Designing a minibinder for a NUDIX domain-containing protein from Massilia

The target, which may be a single domain of this protein: MNAQWCTGPYPADLPVKQIYALIFDAQGRLLLQDDGGRYNLPGGKPEAGEDLILTLQRECLEESQVTMRAIQYLGYVRVGDAQGDYAQVRMVASLDMALPVGIDVATGKSYGRVMVEPEKAIALLGWGEHGRQQIEFAAWIFSHYMKRTALAHDIENLPAGLY

The starting binder: MEEIKEALKKFIEALAGGNPDPEKIQEALMEVMKAIDEYEEEYEEMDEEDEEILEALISILMMAINSGSGDSELMRKLLRIIDSM

The two are predicted to dock like this:
Amino acid sequence: MNAQWCTGPYPADLPVKQIYALIFDAQGRLLLQDDGGRYNLPGGKPEAGEDLILTLQRECLEESQVTMRAIQYLGYVRVGDAQGDYAQVRMVASLDMALPVGIDVATGKSYGRVMVEPEKAIALLGWGEHGRQQIEFAAWIFSHYMKRTALAHDIENLPAGLY
Amino acid sequence: MEEIKEALKKFIEALAGGNPDPEKIQEALMEVMKAIDEYEEEYEEMDEEDEEILEALISILMMAINSGSGDSELMRKLLRIIDSM
Repeated sequence: MNAQWCTGPYPADLPVKQIYALIFDAQGRLLLQDDGGRYNLPGGKPEAGEDLILTLQRECLEESQVTMRAIQYLGYVRVGDAQGDYAQVRMVASLDMALPVGIDVATGKSYGRVMVEPEKAIALLGWGEHGRQQIEFAAWIFSHYMKRTALAHDIENLPAGLY
Repeated sequence: MEEIKEALKKFIEALAGGNPDPEKIQEALMEVMKAIDEYEEEYEEMDEEDEEILEALISILMMAINSGSGDSELMRKLLRIIDSM
């Protein structure tokens, strides 16, 4: 399986299987899920009838007990596997609320939640070049665009389908 | 601001091609971002006019990136910013 970071809209003929968020707090730290020392971004697969933004909001609340504001399209990761290529969409967002970590026993899973500097997040995720590219880009967008213009834009600055 | 202007011209050229290459567009974007960072590091405090120019530039860059190509209106706005530098 290989992965490549891409800016710009994902192609119409590339299936989107998952969506993930790069969520920053006011200090510019990135939220990671901590699954027993294995780190990930929050996100996942859409459920039936669910659009991508709704998927992202639901997964972040379920997995990390956080809400977001100023959700902005960032780009996508092109993943190649034996069945062909697909896209994992990446959004960047500002952390809104961090609710108490709850044990939802339906799955028996509870992820830890950490806020780390972007360079540490790159190391903890360990994705190599495409991980570095997307996190550096997200941090740049957050600091130069989202912090400066967050009040001037809708809280859900829309994904590529709206140009 | 001369490095930013030079990087912007390359970015505009990458967007304006009849057959835009996403890798070249990303490379040119990274050069613009680097030039902005270097400008901000060199000048601890920017004057208000320079901050306004950079805010406008960043907003238009995001619109161009999210469209996947430069329409004529976005390209005109980028050229106007270059002229104001």

All structures and binding changes described here come from computational prediction, not from experimental observation.

1. The starting binder is our first reference, the design a mutant must beat. Its L29, in helix 2, rests against the target's F137. What happens with L to D at position 29? Predicted binding is weaker, and the mutant has no reliable placement on the target. A charged carboxylate is probably a poor partner for an aromatic face that had a nonpolar neighbor.

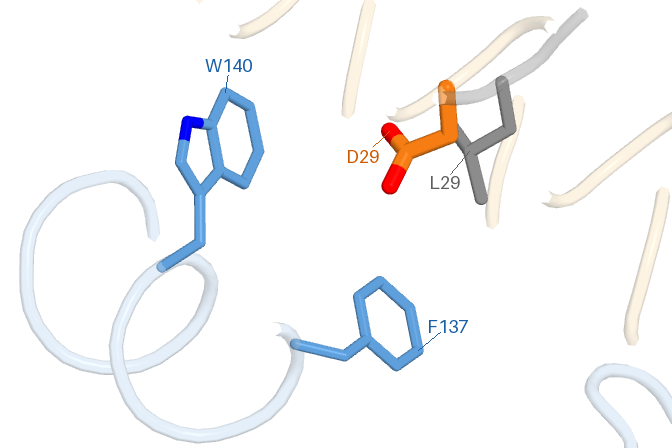
L to D at position 29 near the target's F137 and W140, with the mutant overlaid on the earlier design's pose, the old side chain gray, the new one orange and target residues blue. The close-ups each come from a single predicted structure, whose polar contacts are dashed; the discussion ignores those that don't recur across predictions.

2. In helix 2 of the binder, L29 touches the target's F137 and M33 touches F137 and W140, while S59 in helix 3 grazes Y145. How do L to W at position 29, M to I at 33 and S to M at 59 fare together? The mutant is a much poorer predicted binder, with no trustworthy pose. The bulky tryptophan or branched isoleucine may fit badly against the target's rings, but the mutations cannot be judged separately.

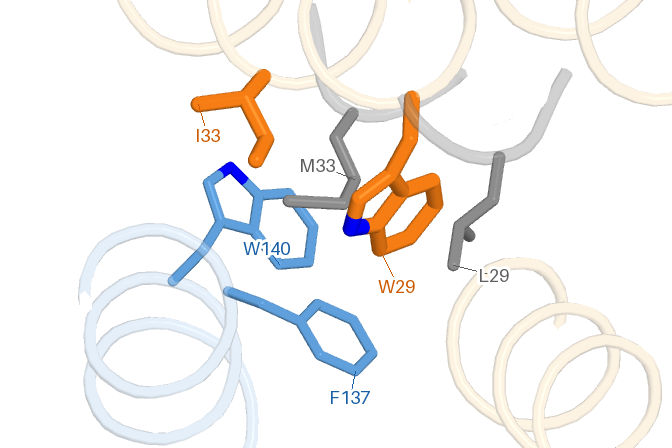
M to I at position 33 and L to W at 29, with the target's F137 and W140.

3. What if only the binder's M33, lying against the target's F137 and W140, changes, with M to R at position 33? This is predicted to weaken binding greatly, and again no dependable pose emerges. Arginine is long and flexible like methionine, but it probably brings a charge to a spot that favors nonpolar packing.

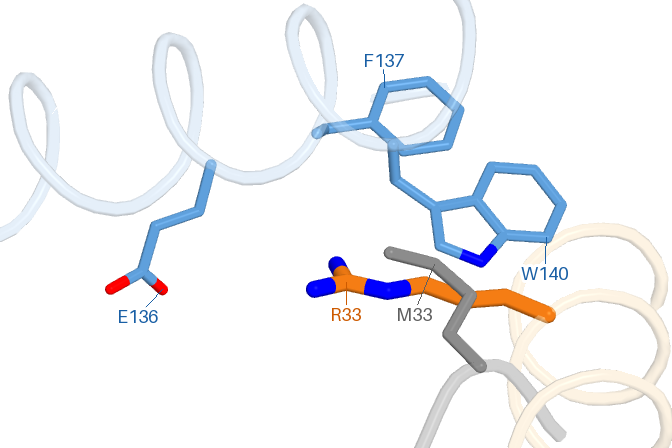
M to R at position 33, with the target's E136, F137 and W140.

4. The binder's M46 sits in a loop and only brushes the target's R148. Does M to L at position 46 matter? It is predicted to be harmless but no help, so the reference stays. Leucine makes the same faint contact, suggesting that this position lies at the fringe of the interface.

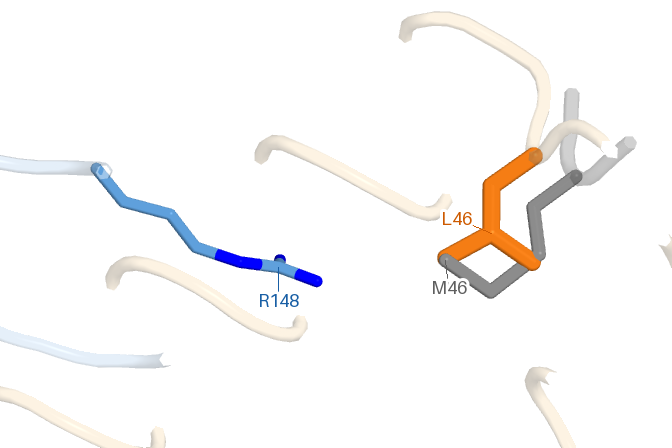
M to L at position 46, with the target's R148.

5. Q26, in the binder's helix 2, leans on T7 in a target strand. What comes of shortening it, with Q to N at position 26? Predicted binding is much stronger, and this mutant becomes the reference. N26 forms hydrogen bonds with the target's T7 and the backbone of W5. The binder's F11 now reaches T7 and its P22 meets Q4 and C6, although its I58 leaves W140. The shorter side chain seems to hold the amide at the right distance from the strand, letting nearby residues settle in.

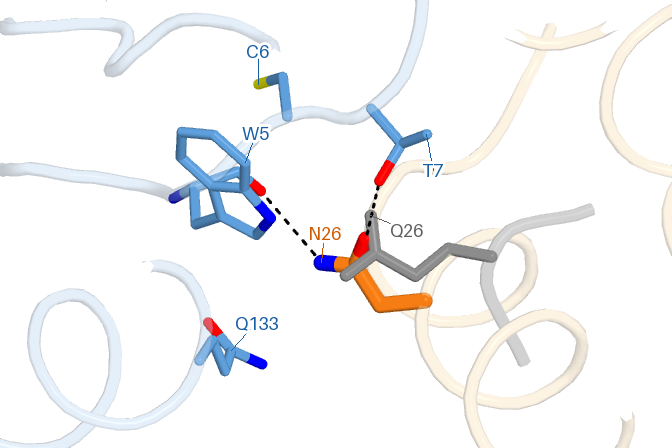
Q to N at position 26, with the target's W5, C6, T7 and Q133.

6. The binder's E40, in helix 2, has a hydrogen bond to the target's H144 and a salt bridge to R148. What does reversing its charge do, with E to K at position 40? The predicted effect is strongly negative. Lysine lies against H144 without the hydrogen bond and brings its positive charge near R148, so repulsion is a likely cause. Several of the binder's contacts with the target's Q4 to T7 strand also disappear.

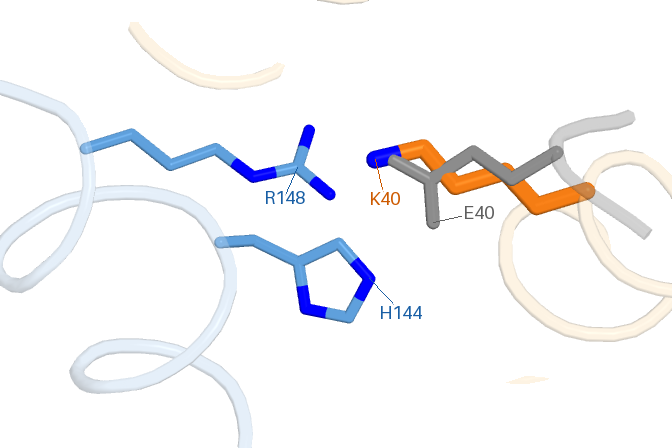
E to K at position 40, with the target's H144 and R148.

7. The binder's E27, in helix 2, has no lasting target contact, while S59 grazes the target's Y145 and the loop residue S67 grazes P9. What follows from E to Q at position 27, S to D at 59 and S to G at 67? This mutant is a better predicted binder, and all three mutations pass into the new reference. Q27 stays clear of the target and G67 remains marginal, but D59 forms a salt bridge with R148, and the binder's N26 adds a hydrogen bond to the backbone of T7. The charge pairing is a plausible contributor, though no mutation is tested alone.

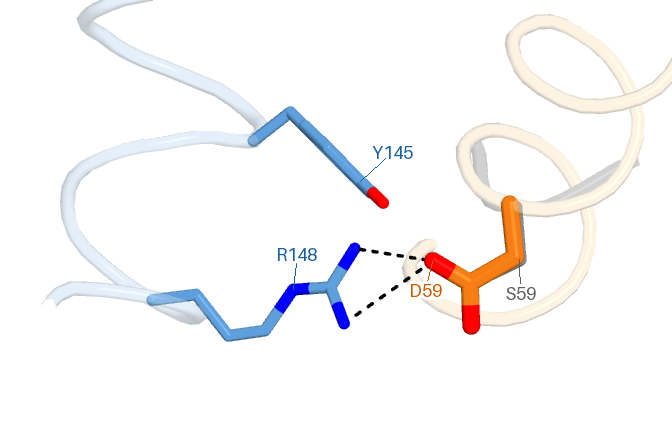
S to D at position 59, with the target's Y145 and R148.

8. The binder's L29 now touches both T7 and F137 of the target. How does an aromatic ring do here, with L to Y at position 29? Predicted binding is essentially unchanged, and the reference stands. Tyrosine keeps both partners, with small gains and losses of packing elsewhere. The site apparently has room for this ring but does not reward the extra bulk.

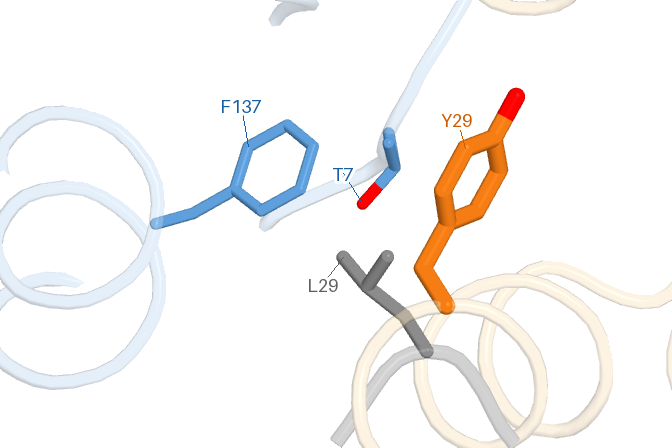
L to Y at position 29, with the target's T7 and F137.

9. L61, in the binder's helix 3, rests on the target's W140. In the following loop, G67 skims the target's P9, and S69 skims P9 through A12. What about L to I at position 61, G to Q at 67 and S to D at 69? The combination is predicted to be very harmful. I61 still meets W140 and Q67 still skims P9, but D69 loses steady contact. The binder's M30 picks up the target's E136 and F137, while its F11 and P22 leave the strand. The binder may have shifted, though no single mutation can be blamed.

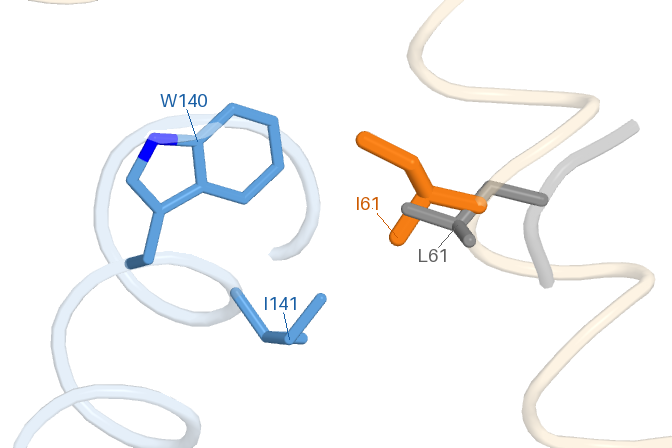
L to I at position 61, with the target's W140 and I141.

10. D37, in the binder's helix 2, makes a hydrogen bond to the target's W140. What is the effect of D to H at position 37? Predicted binding is far weaker. Histidine finds no stable partner, and the binder's N26 loses its bond to the backbone of W5. Aspartate probably suits this spot because its compact carboxylate can accept a hydrogen bond from the tryptophan's ring NH.

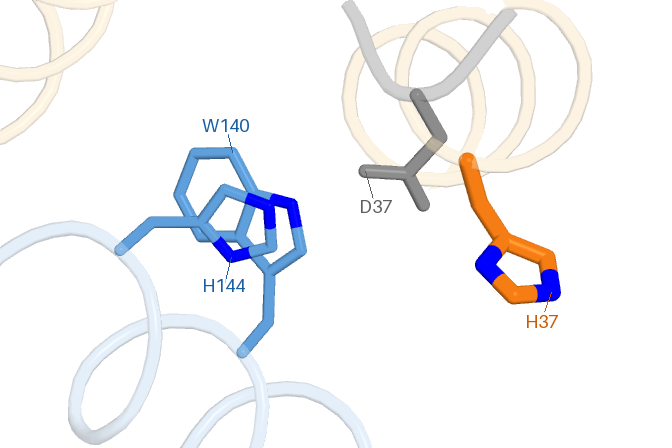
D to H at position 37, with the target's W140 and H144.

11. The binder's L29 and, in helix 3, I65 both touch the target's T7 and F137, while I36 in helix 2 touches W140. What if all three shrink, with L to V at position 29, I to A at 36 and I to V at 65? The predicted effect is negative. Both valines keep F137 but lose T7, V65 picks up L74, and A36 hardly reaches W140. Trimming so much nonpolar surface at once probably loosens the packing, though each mutation's share is unknown.

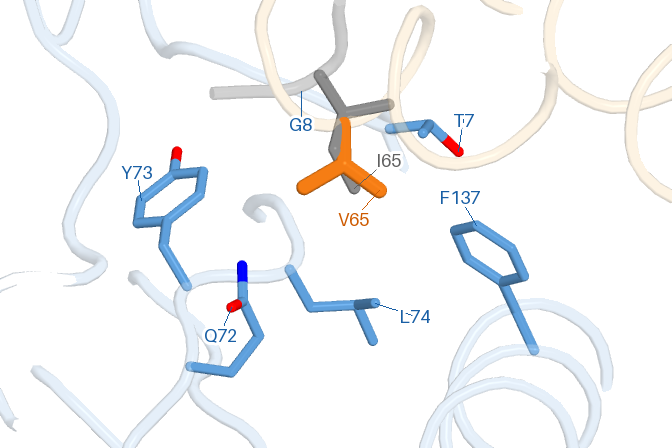
I to V at position 65, with the target's T7, G8, Q72, Y73, L74 and F137.

12. The binder's M33 lies on the target's F137 and W140, E55 in helix 3 lies along R148, and the loop residue G68 just reaches P9. How do M to Y at position 33, E to F at 55 and G to A at 68 turn out? Together they are predicted to weaken binding sharply. Each new residue keeps its predecessor's partners, so the contacts do not explain the result. Crowding at 33, lost negative charge near R148 and a stiffer loop are all possibilities.

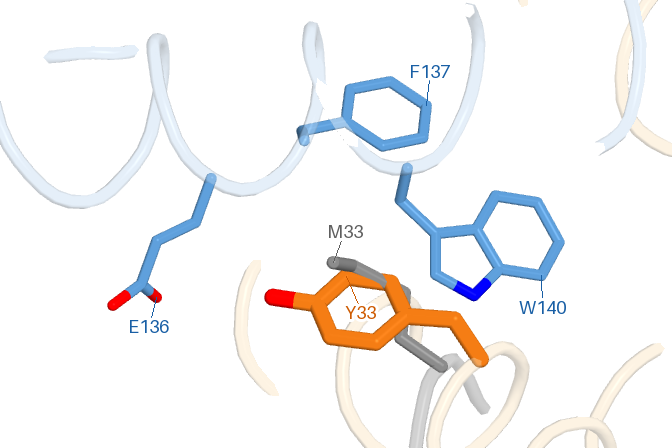
M to Y at position 33, with the target's E136, F137 and W140.

13. I58, in the binder's helix 3, sits against the target's H144 and Y145. What does I to Y at position 58 bring? The mutant is a far poorer predicted binder. Tyrosine touches W140 and H144 but gives up Y145. The binder's E55 also leaves R148, and its F11 and L29 leave T7. The ring may be too large here, disturbing the fit across the interface.

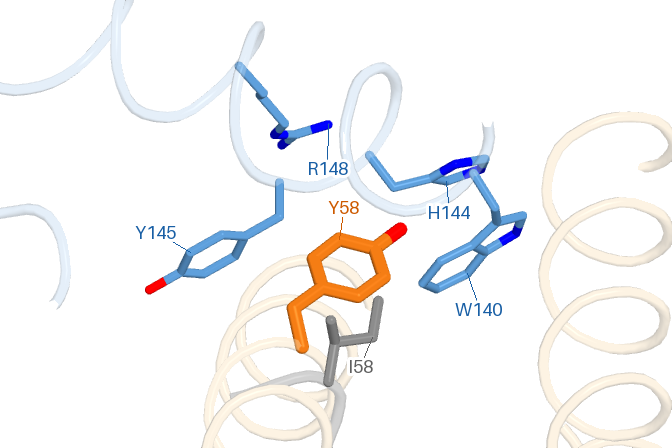
I to Y at position 58, with the target's W140, H144, Y145 and R148.

14. The binder's L61 rests on the target's W140. Does L to M at position 61 make a difference? Predicted binding holds about level, so leucine stays. Methionine keeps the contact, and the binder's I58 also meets W140. A flexible nonpolar side chain of similar size seems able to do the same job.

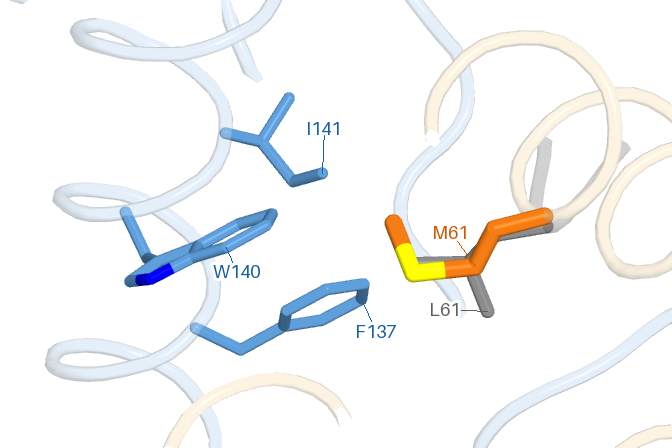
L to M at position 61, with the target's F137, W140 and I141.

15. The binder's G68 has only a glancing contact with the target's P9. What happens with G to E at position 68? The predicted effect is large and negative. Glutamate makes no steady target contact, and the binder's F11, P22 and L61 lose their contacts with T7, Q4 and W140, respectively. Glycine may allow a loop shape that other residues adopt poorly, which would also fit the result with alanine here in mutant 12.

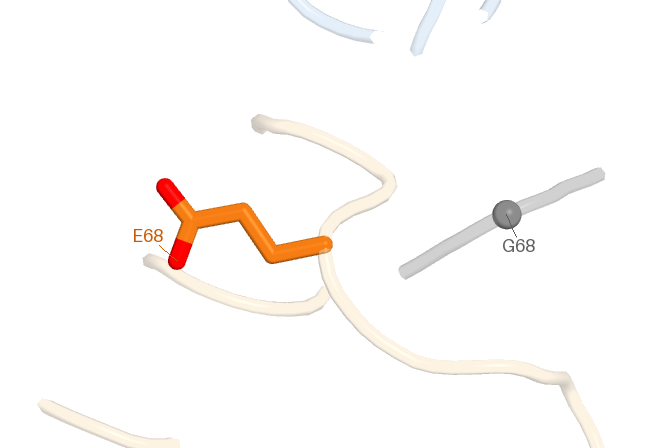
G to E at position 68, with the old binder overlaid on the new pose and no target residue near enough to draw.

16. The binder's L29 still touches the target's T7 and F137. How does L to V at position 29 do by itself? It is predicted to be helpful, and the mutant becomes the reference. Valine keeps both partners. The binder's N26 now also packs against W5 and its I65 against L74, while its L61 leaves W140. The compact side chain may let its neighbors sit closer. Mutant 11 therefore probably suffered from the mutations at 36 or 65, or from the combination.

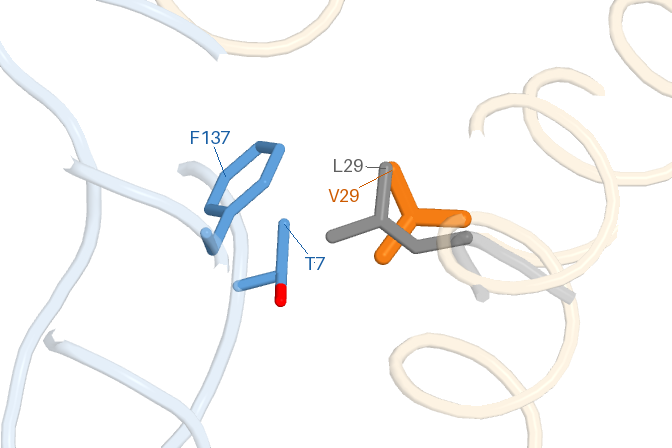
L to V at position 29, with the target's T7 and F137.

17. The binder's S69 lightly touches the target's loop from P9 to A12. What does S to P at position 69 do? The predicted effect is neutral, and serine stays. Proline packs more fully along the same stretch, so added contact alone does not ensure stronger predicted binding.

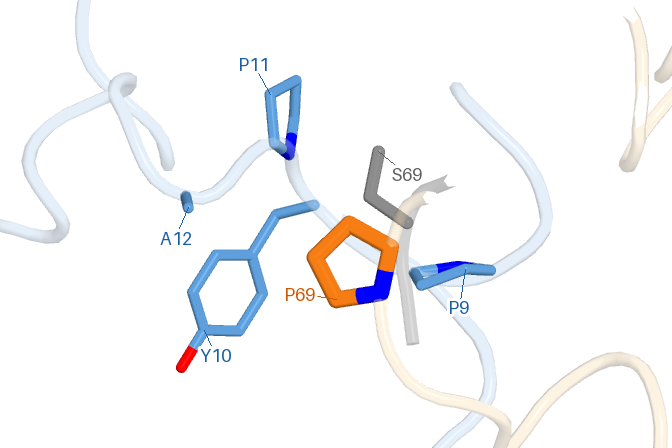
S to P at position 69, with the target's P9, Y10, P11 and A12.

The best design is mutant 16, a much better predicted binder than the start, with a confidently modelled interface. It carries Q to N at position 26, E to Q at 27, L to V at 29, S to D at 59 and S to G at 67.

Its sequence: MEEIKEALKKFIEALAGGNPDPEKINQAVMEVMKAIDEYEEEYEEMDEEDEEILEALIDILMMAINGGSGDSELMRKLLRIIDSM

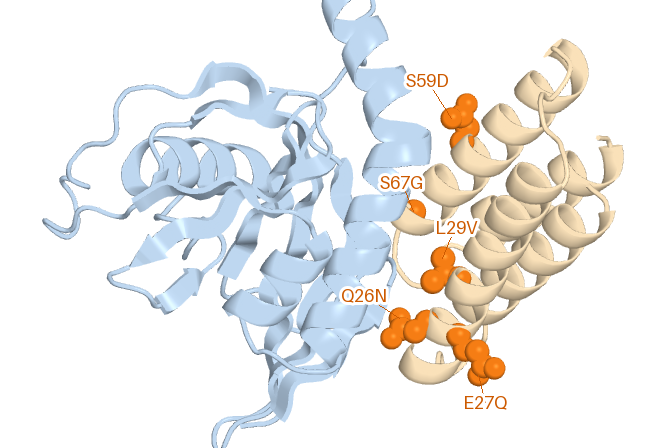
The final complex, with the target pale blue, the binder pale orange and the side chains that differ from the start as orange spheres.

What does this target want from a binder? Along the target's Q4 to T7 strand, the predictions favor a short amide at binder position 26, hydrogen bonding to T7 and the strand's backbone, with the binder's F11, P22 and I25 packed alongside.

Against the target helix bearing F137, W140, I141, H144 and Y145, they favor nonpolar, nonaromatic side chains: the binder's V29, M33, I36, I58, M62 and I65. Valine does best of the residues tried at 29, and either leucine or methionine serves at 61. Toward that helix's end, they favor acidic binder residues, with D37 bonding to the target's W140, E40 to H144, and E55 and D59 beside R148, though the support for these last two comes only from combined mutations.

The predictions argue against aspartate at binder position 29, arginine at 33, histidine at 37, lysine at 40, tyrosine at 58 and shrinking several nonpolar residues at once. They also favor keeping the binder's G68, even though it scarcely meets the target.